Mutating a minibinder against a GNAT family N-acetyltransferase

The target is a GNAT family N-acetyltransferase from Bacilli.

Target sequence: MIKKNNNYGSYKISIDLDQKFIGLAHLTLNEKQPNEAEIGYMILPKYWGRGYGTGVANQLIEIASRLGLEKIQAIIDPENVASRKILSNQGFISEIVCEIDGLPGEILSKKL

Starting binder sequence: MSFIERLKEVADEKNIEVEVFYEDGDEEIIIFRHKGSGKIIGRKRAKKLSEEEEEFILEFLEELAEEVEEKFAEEAFRYPFI

Computed backbone of the complex, before any changes:
Amino acid sequence: MIKKNNNYGSYKISIDLDQKFIGLAHLTLNEKQPNEAEIGYMILPKYWGRGYGTGVANQLIEIASRLGLEKIQAIIDPENVASRKILSNQGFISEIVCEIDGLPGEILSKKL
Amino acid sequence: MSFIERLKEVADEKNIEVEVFYEDGDEEIIIFRHKGSGKIIGRKRAKKLSEEEEEFILEFLEELAEEVEEKFAEEAFRYPFI
């Protein structure tokens, strides 16, 4: 379950599975492209490896669709194999691999 | 004490390095790096964090240290978040 926890024109979502707080998520509107947003999530380590990342990604996609957004992005470290697999399985496509402030980065996107 | 200073203090005790980067457009990125392996074990965009989010990230760091030492021993660790 994802719950909204801010109101600055972007969405940050608290995850509450079985009435337990297990992580944070966000859906942040792009200021220059208002029909687009970035998604992200962070799950407490003791819940890793249990499919929760996939569930959160699915819920963020559903939220973005209900908002009428045309495109969503996610930014990962290229070595983040787990997140790339989750995103690829949800129909995200790698757009670009680049450096951001000296850090490896990969941008994936999905049209809605 | 700033949120980043609090993170670095906790990390000093836990074999984790906290690195902060500014991205184009004034966005902060927080990197958690396991000192022993040098691997990035977490990444979080930090622009305009609420106090609730800050407290979660501090809790995340405490748990991260425990899980990472176990999971790296198994060589199966891959961080599952973006």
């Amino acid at each position: 379950m994802i719950k909204k926890n801010n109101n600055y024109g972007s969405y940050k979502i608290s995850i509450d599975l079985d009435q337990k707080f297990i992580g944070l998520a966000h859906l942040t509107l792009n200021e220059k492209q208002p029909n687009e947003a970035e998604i992200g999530y962070m799950i407490l380590p003791k819940y890793w490896g249990r499919g929760y990342g996939t569930g959160v990604a699915n819920q963020l996609i559903e939220i973005a669709s209900r908002l009428g957004l045309e495109k969503i992005q996610a930014i990962i470290d290229p070595e983040n194999v787990a997140s790339r697999k989750i995103l690829s399985n949800q129909g995200f496509i790698s757009e670009i691999v680049c450096e951001i402030d000296g850090l490896p980065g990969e941008i994936l996107s999905k049209k809605l | 004490m700033s949120f980043i200073e609090r993170l670095k203090e906790v990390a000093d005790e836990k074999n984790i390095e906290v690195e902060v980067f500014y991205e184009d457009g004034d966005e902060e990125i927080i990197i958690f790096r396991h000192k022993g392996s040098g691997k990035i074990i977490g990444r979080k965009r930090a622009k305009k964090l609420s106090e609730e989010e800050e407290e979660f990230i501090l809790e995340f760091l405490e748990e991260l240290a425990e899980e990472v030492e176990e999971k790296f021993a198994e060589e199966a660790f891959r961080y599952p978040f973006i």

Every structure and every effect on binding here is a prediction, presumably a sensible estimate but never a measurement.

1. Q: What happens when the starting binder takes D24P in a loop, E27Q in strand 2 and K44Y in strand 3?
A: Predicted affinity rises, and this variant becomes the current lead. The starting binder has no reliable placement on the target. Now Y44 lies against target L24 and M42, a hydrophobic patch that plausibly suits an aromatic ring better than a charged lysine. Q27 only grazes target T28, and P24 makes no consistent contact. The mutations arrive together, so none can take sole credit.

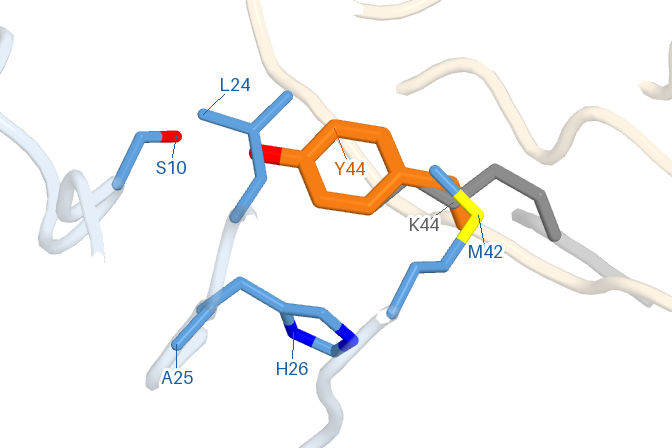
K44Y near target L24, A25, H26 and M42, with the old side chain gray, the new one orange and target residues blue. Here and below, any dashes link polar atoms that lie close in one sampled model; only those that persist from model to model count as bonds in the text.

2. Q: How does the binder respond to I31V in strand 2, R43H in strand 3 and I82V at its C-terminus?
A: Predicted binding is weaker, and the variant cannot be placed with confidence. In the current lead, I31 touches target L103 and R43 forms a salt bridge with target E38. I82 nestles among target G40, Y41, A74, I76 and L87, with a backbone hydrogen bond to Y41. Each valine removes a carbon, and histidine is shorter than arginine and mostly neutral, so any of them could contribute.

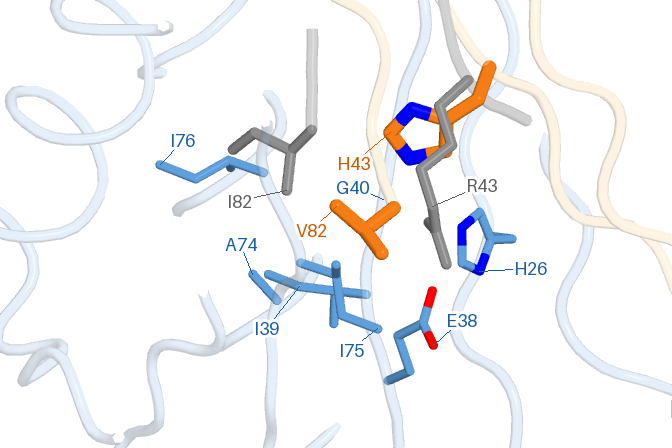
I82V and R43H near target E38, G40, A74 and I76, with the variant overlaid on the earlier pose.

3. Q: What comes of F56E in helix 2, combined with F77R and P80A in the tail loop?
A: Predicted binding is essentially unchanged, so the current lead stays. F56 had covered target G23, L24, M42 and L44, whereas E56 lies against target K12. Both tail positions lose their contact with target W48. The binder also shifts, bringing its F32 onto target M42 and its Y44 into a hydrogen bond with the backbone of target A25. These new contacts may offset the losses.

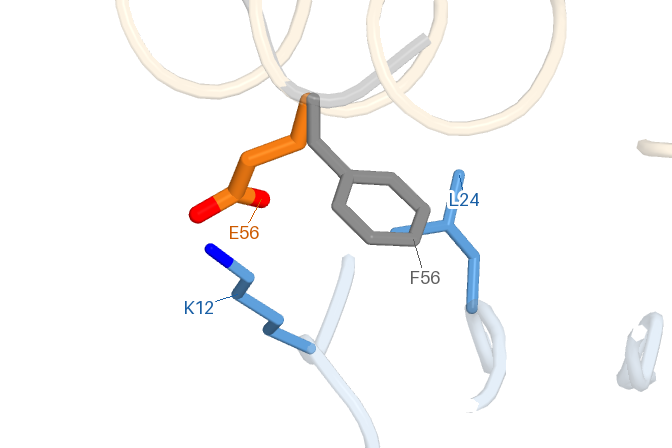
F56E with target K12 and L24, the old binder overlaid on the new pose.

4. Q: What does E63L do in helix 2?
A: Predicted affinity falls, and no dependable pose emerges. E63 rests along target L44, P45 and K46 and forms a salt bridge with K46. Leucine substitutes a branched, uncharged group, but this trial cannot tell whether its shape or the missing charge is responsible.

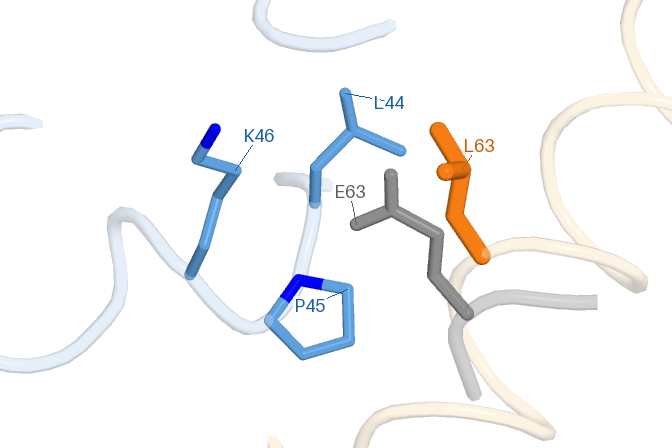
E63L beside target L44, P45 and K46.

5. Q: How does I31Q fare in strand 2?
A: The variant is a poorer predicted binder, with an uncertain position on the target. I31 makes a hydrophobic contact with target L103, and a flexible, polar glutamine is probably a less suitable partner for that leucine.

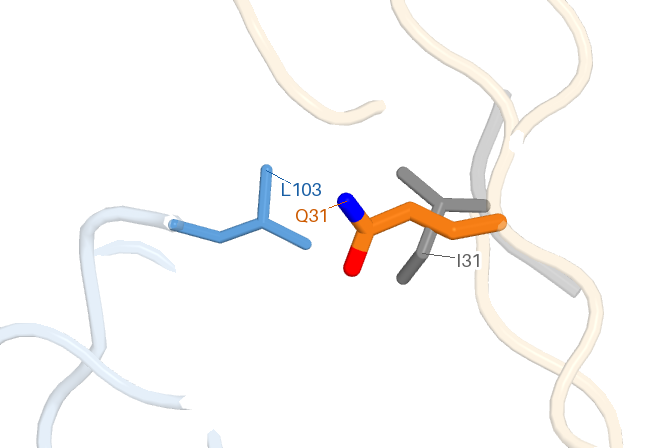
I31Q beside target L103, with the variant overlaid on the earlier pose.

6. Q: What follows from F81L, next to the binder's last residue?
A: Predicted binding is improved, and F81L joins the current lead. The backbone of F81 hydrogen-bonds to target N80 and S83, and L81 keeps the bond to S83. Elsewhere, binder I40 meets target D77, while binder Y44 settles against target A25 and hydrogen-bonds to its backbone. The contacts at position 81 do not explain the gain, though a smaller side chain may let the binder seat better.

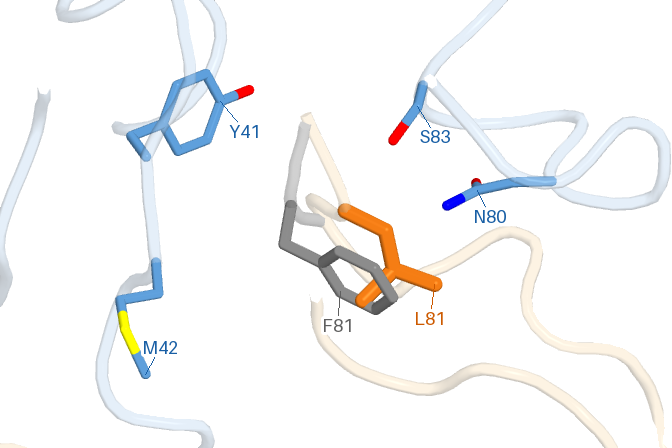
F81L among target Y41, M42, N80 and S83.

7. Q: What is the effect of I31Y in strand 2?
A: Predicted affinity rises sharply, and the mutation is carried into the current lead. Tyrosine keeps the contact that isoleucine made with target L103, and it also lies against target D101 and hydrogen-bonds to it. Binder R33 now reaches L103 as binder F21 leaves it. A ring with a polar tip seems well matched to this target loop, where a leucine sits close to an aspartate.

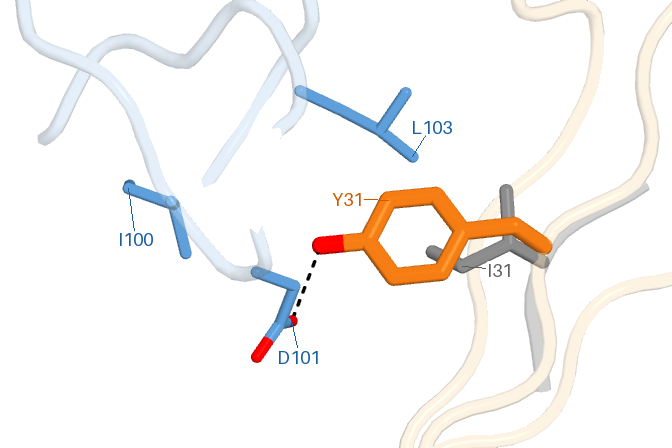
I31Y with target I100, D101 and L103.

8. Q: What happens with E63D in helix 2?
A: Predicted binding is much weaker. Aspartate keeps the negative charge but is a carbon shorter, and it touches only target P45, losing L44 and the salt bridge with K46. Binder K47 and K48 also leave target Y8. Aspartate is a poor helix former, which might matter as much as its reach.

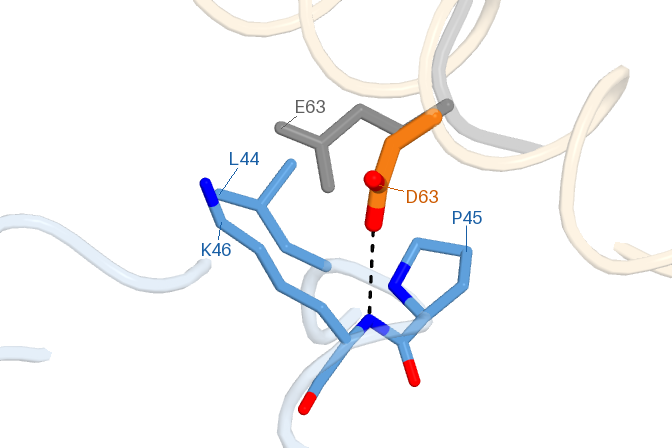
E63D beside target L44, P45 and K46.

9. Q: How do I40L and F77R in the loops combine with F60L in helix 2?
A: Predicted affinity falls steeply. L40 keeps target D77 but loses L103. F60 had spanned target M42, I43, L44 and P45, while L60 reaches only M42 and L44. Position 77 has no consistent contact before or after. Thinner hydrophobic packing is a likely cause, though the individual effects cannot be separated here.

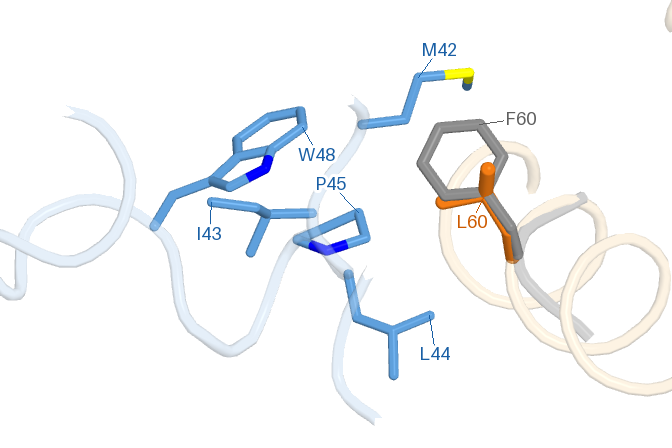
F60L with target M42, I43, L44, P45 and W48.

10. Q: What does P80A do by itself in the tail loop?
A: Predicted binding is reduced. P80 rests against target W48, whereas alanine only brushes W48 and S83. Proline probably offers both a surface for the tryptophan and a stiffer tail. The neutral result of trial 3, which included this mutation on an earlier lead, therefore did not show it to be harmless.

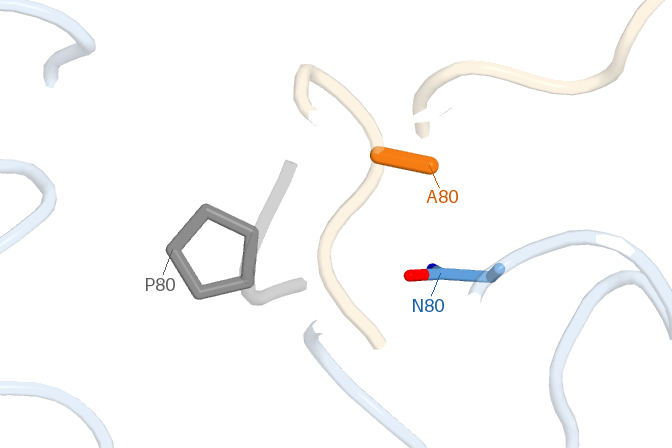
P80A near target N80, with the old binder overlaid on the new pose.

11. Q: What results from the charge reversal K47E in strand 3?
A: This is a poorer predicted binder. K47 lies along target Y8, but glutamate finds no lasting partner, and neighbouring binder K48 loses Y8 too. Lysine's long chain and positive tip are generally good company for an aromatic ring, which may explain the preference.

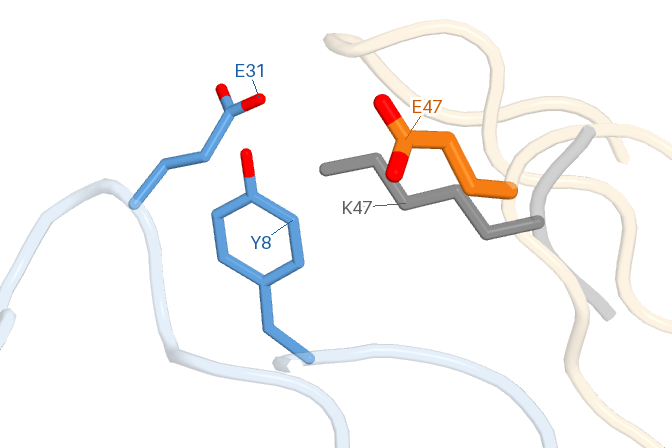
K47E near target Y8 and E31.

12. Q: How does L81Y fare in the tail loop?
A: Predicted affinity falls. In the current lead, L81 touches target M42 and W48, and its backbone hydrogen-bonds to target N80 and S83. Tyrosine keeps the backbone bonds but loses the side-chain packing. Together with trial 6, this suggests that leucine fits the space better than an aromatic ring.

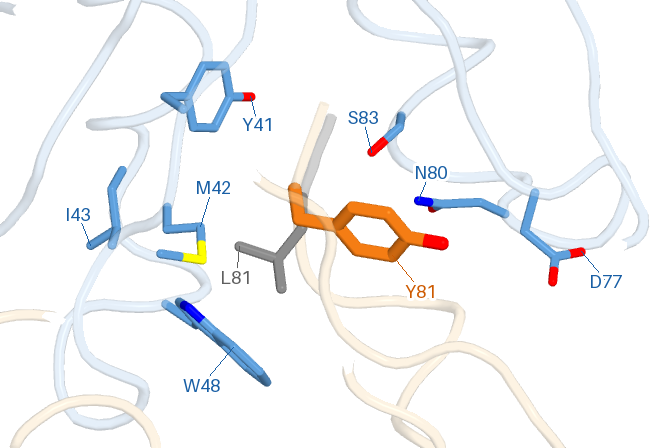
L81Y among target M42, W48, N80 and S83.

13. Q: What does F60L do alone in helix 2?
A: Predicted binding is greatly reduced, and the binder has no trustworthy pose. The broad ring of F60 covers the target stretch from M42 to P45, and leucine apparently cannot replace it despite being hydrophobic. This mutation could by itself account for the drop in trial 9.

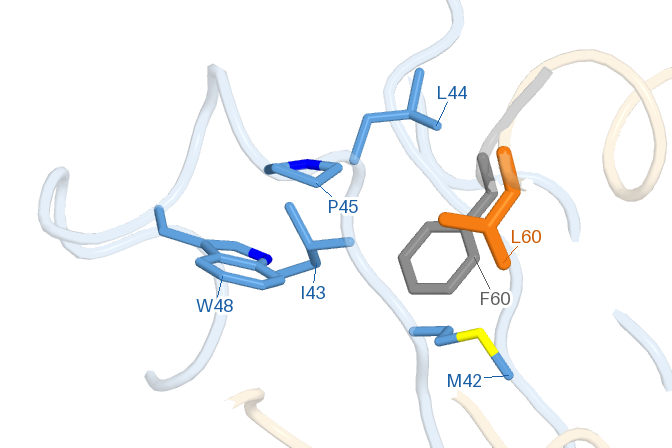
F60L beside target M42, I43, L44, P45 and W48.

14. Q: What comes of E52F and L64H in helix 2, together with R78K in the tail loop?
A: Predicted affinity falls a long way, and the placement becomes uncertain. E52 forms a salt bridge with target K12 and touches target F21, and phenylalanine cannot supply that charge. L64 leans on target W48, where histidine would be more polar. R78 only skims W48. The helix mutations look the likelier causes, but neither is isolated.

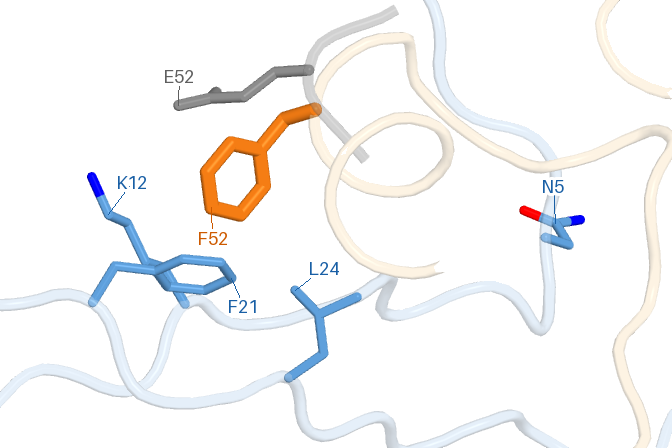
E52F near target K12, F21 and L24.

15. Q: What about E52L and L64Q in helix 2, with I82V at the C-terminus?
A: The variant is a far poorer predicted binder, again without a reliable pose. The mutations remove the charge facing target K12, put a polar group where leucine met target W48, and shorten the side chain held by target A74, I76 and L87. Both variants containing I82V lose ground, but each carries other mutations, so its share is unknown.

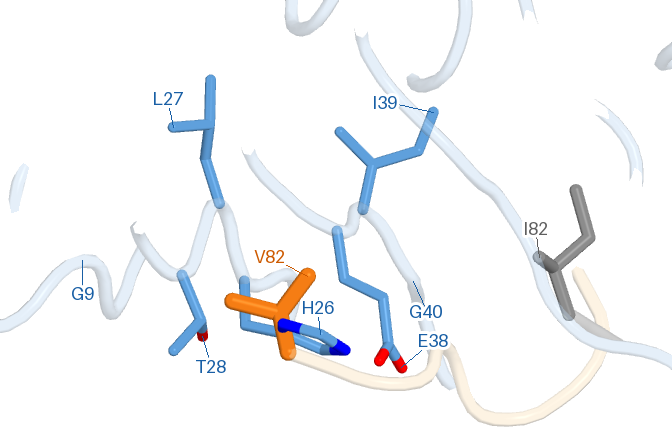
I82V with target E38, I39 and G40, the variant overlaid on the earlier pose.

16. Q: How does the binder respond to E63A in helix 2?
A: Predicted binding is about the same, and the current lead is kept. Alanine touches only target P45, giving up L44 and the salt bridge with K46, so that bridge appears dispensable. Aspartate kept the same contact and did far worse, so contacts alone do not explain this position. Perhaps alanine is tolerated because it is small and favors a helix, while leucine fits awkwardly and aspartate unsettles the helix.

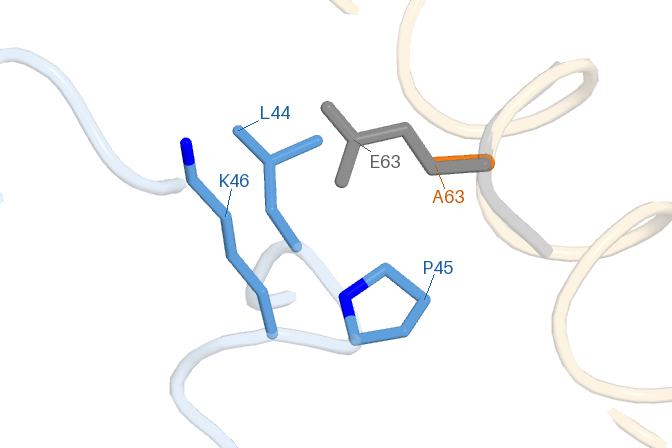
E63A beside target L44, P45 and K46.

17. Q: What is the effect of Y44N in strand 3?
A: Predicted binding is far weaker. Y44 spreads across target L24, A25, H26, Y41 and M42 and hydrogen-bonds to the backbone of A25. Asparagine retains only M42, and binder E53 also loses its hydrogen bond to target S10. The site seems to need a large ring, which supports a role for K44Y in trial 1.

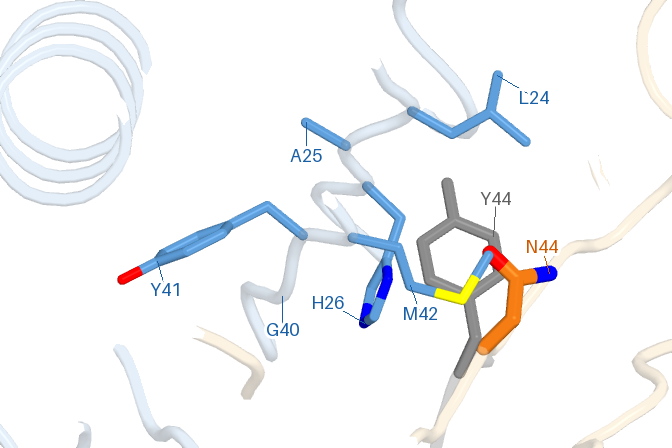
Y44N among target L24, A25, H26, Y41 and M42.

18. Q: What happens with R45M in strand 3?
A: Predicted affinity drops sharply. R45 runs past target H26 and T28 to form a salt bridge with target E38. Methionine keeps H26 and T28 but loses E38, and the binder shifts, pulling its Y44 off target Y41 and its I57 off target L24. The positive charge probably helps hold the strand in place.

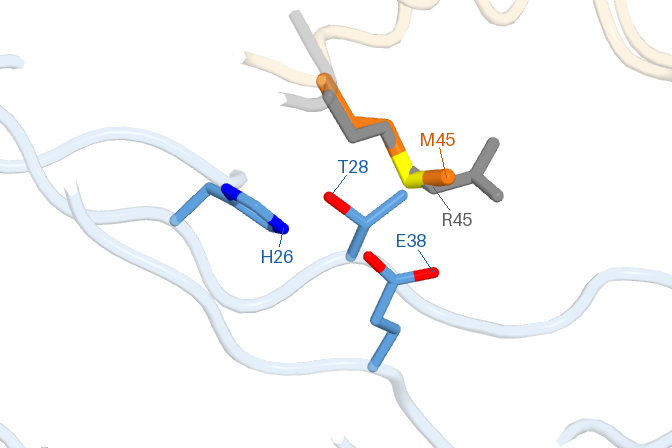
R45M with target H26, T28 and E38.

The best design is the lead from trial 7, carrying D24P, E27Q, K44Y, F81L and I31Y. It is a far better predicted binder than the start, with a confidently modelled interface.

Final binder sequence: MSFIERLKEVADEKNIEVEVFYEPGDQEIIYFRHKGSGKIIGRYRAKKLSEEEEEFILEFLEELAEEVEEKFAEEAFRYPLI

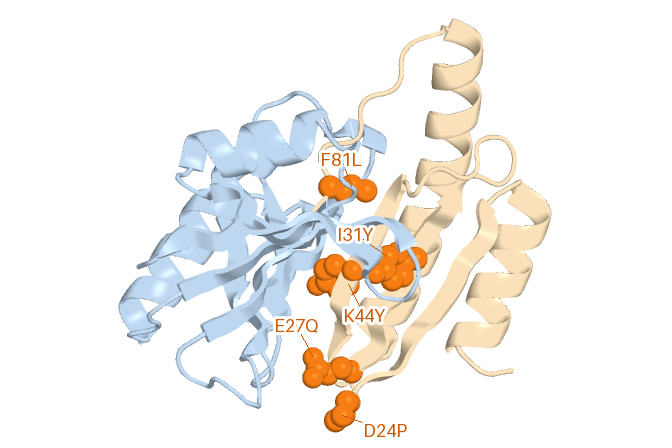
The final complex, with the target pale blue, the binder pale orange and side chains that differ from the start as orange spheres.

The predictions favor a binder that covers the target's hydrophobic surface with aromatic rings: Y44 over target L24 and M42, and F60 along target M42 to P45. Tyrosine at binder position 31 serves both target D101 and L103. In the tail, proline at 80 and leucine at 81 are preferred near target W48. Around these, the predictions favor binder R45 facing target E38 and binder K47 against target Y8. Binder R43, E52, L64 and I82 also look worth keeping, although they were changed only in combination.

The changes to avoid, by these predictions, are smaller side chains at binder positions 44 and 60, glutamine at 31, alanine at 80, an aromatic ring at 81, and loss of the positive charge at 45 or 47. Position 63 accepts glutamate or alanine, but leucine and especially aspartate weaken predicted binding.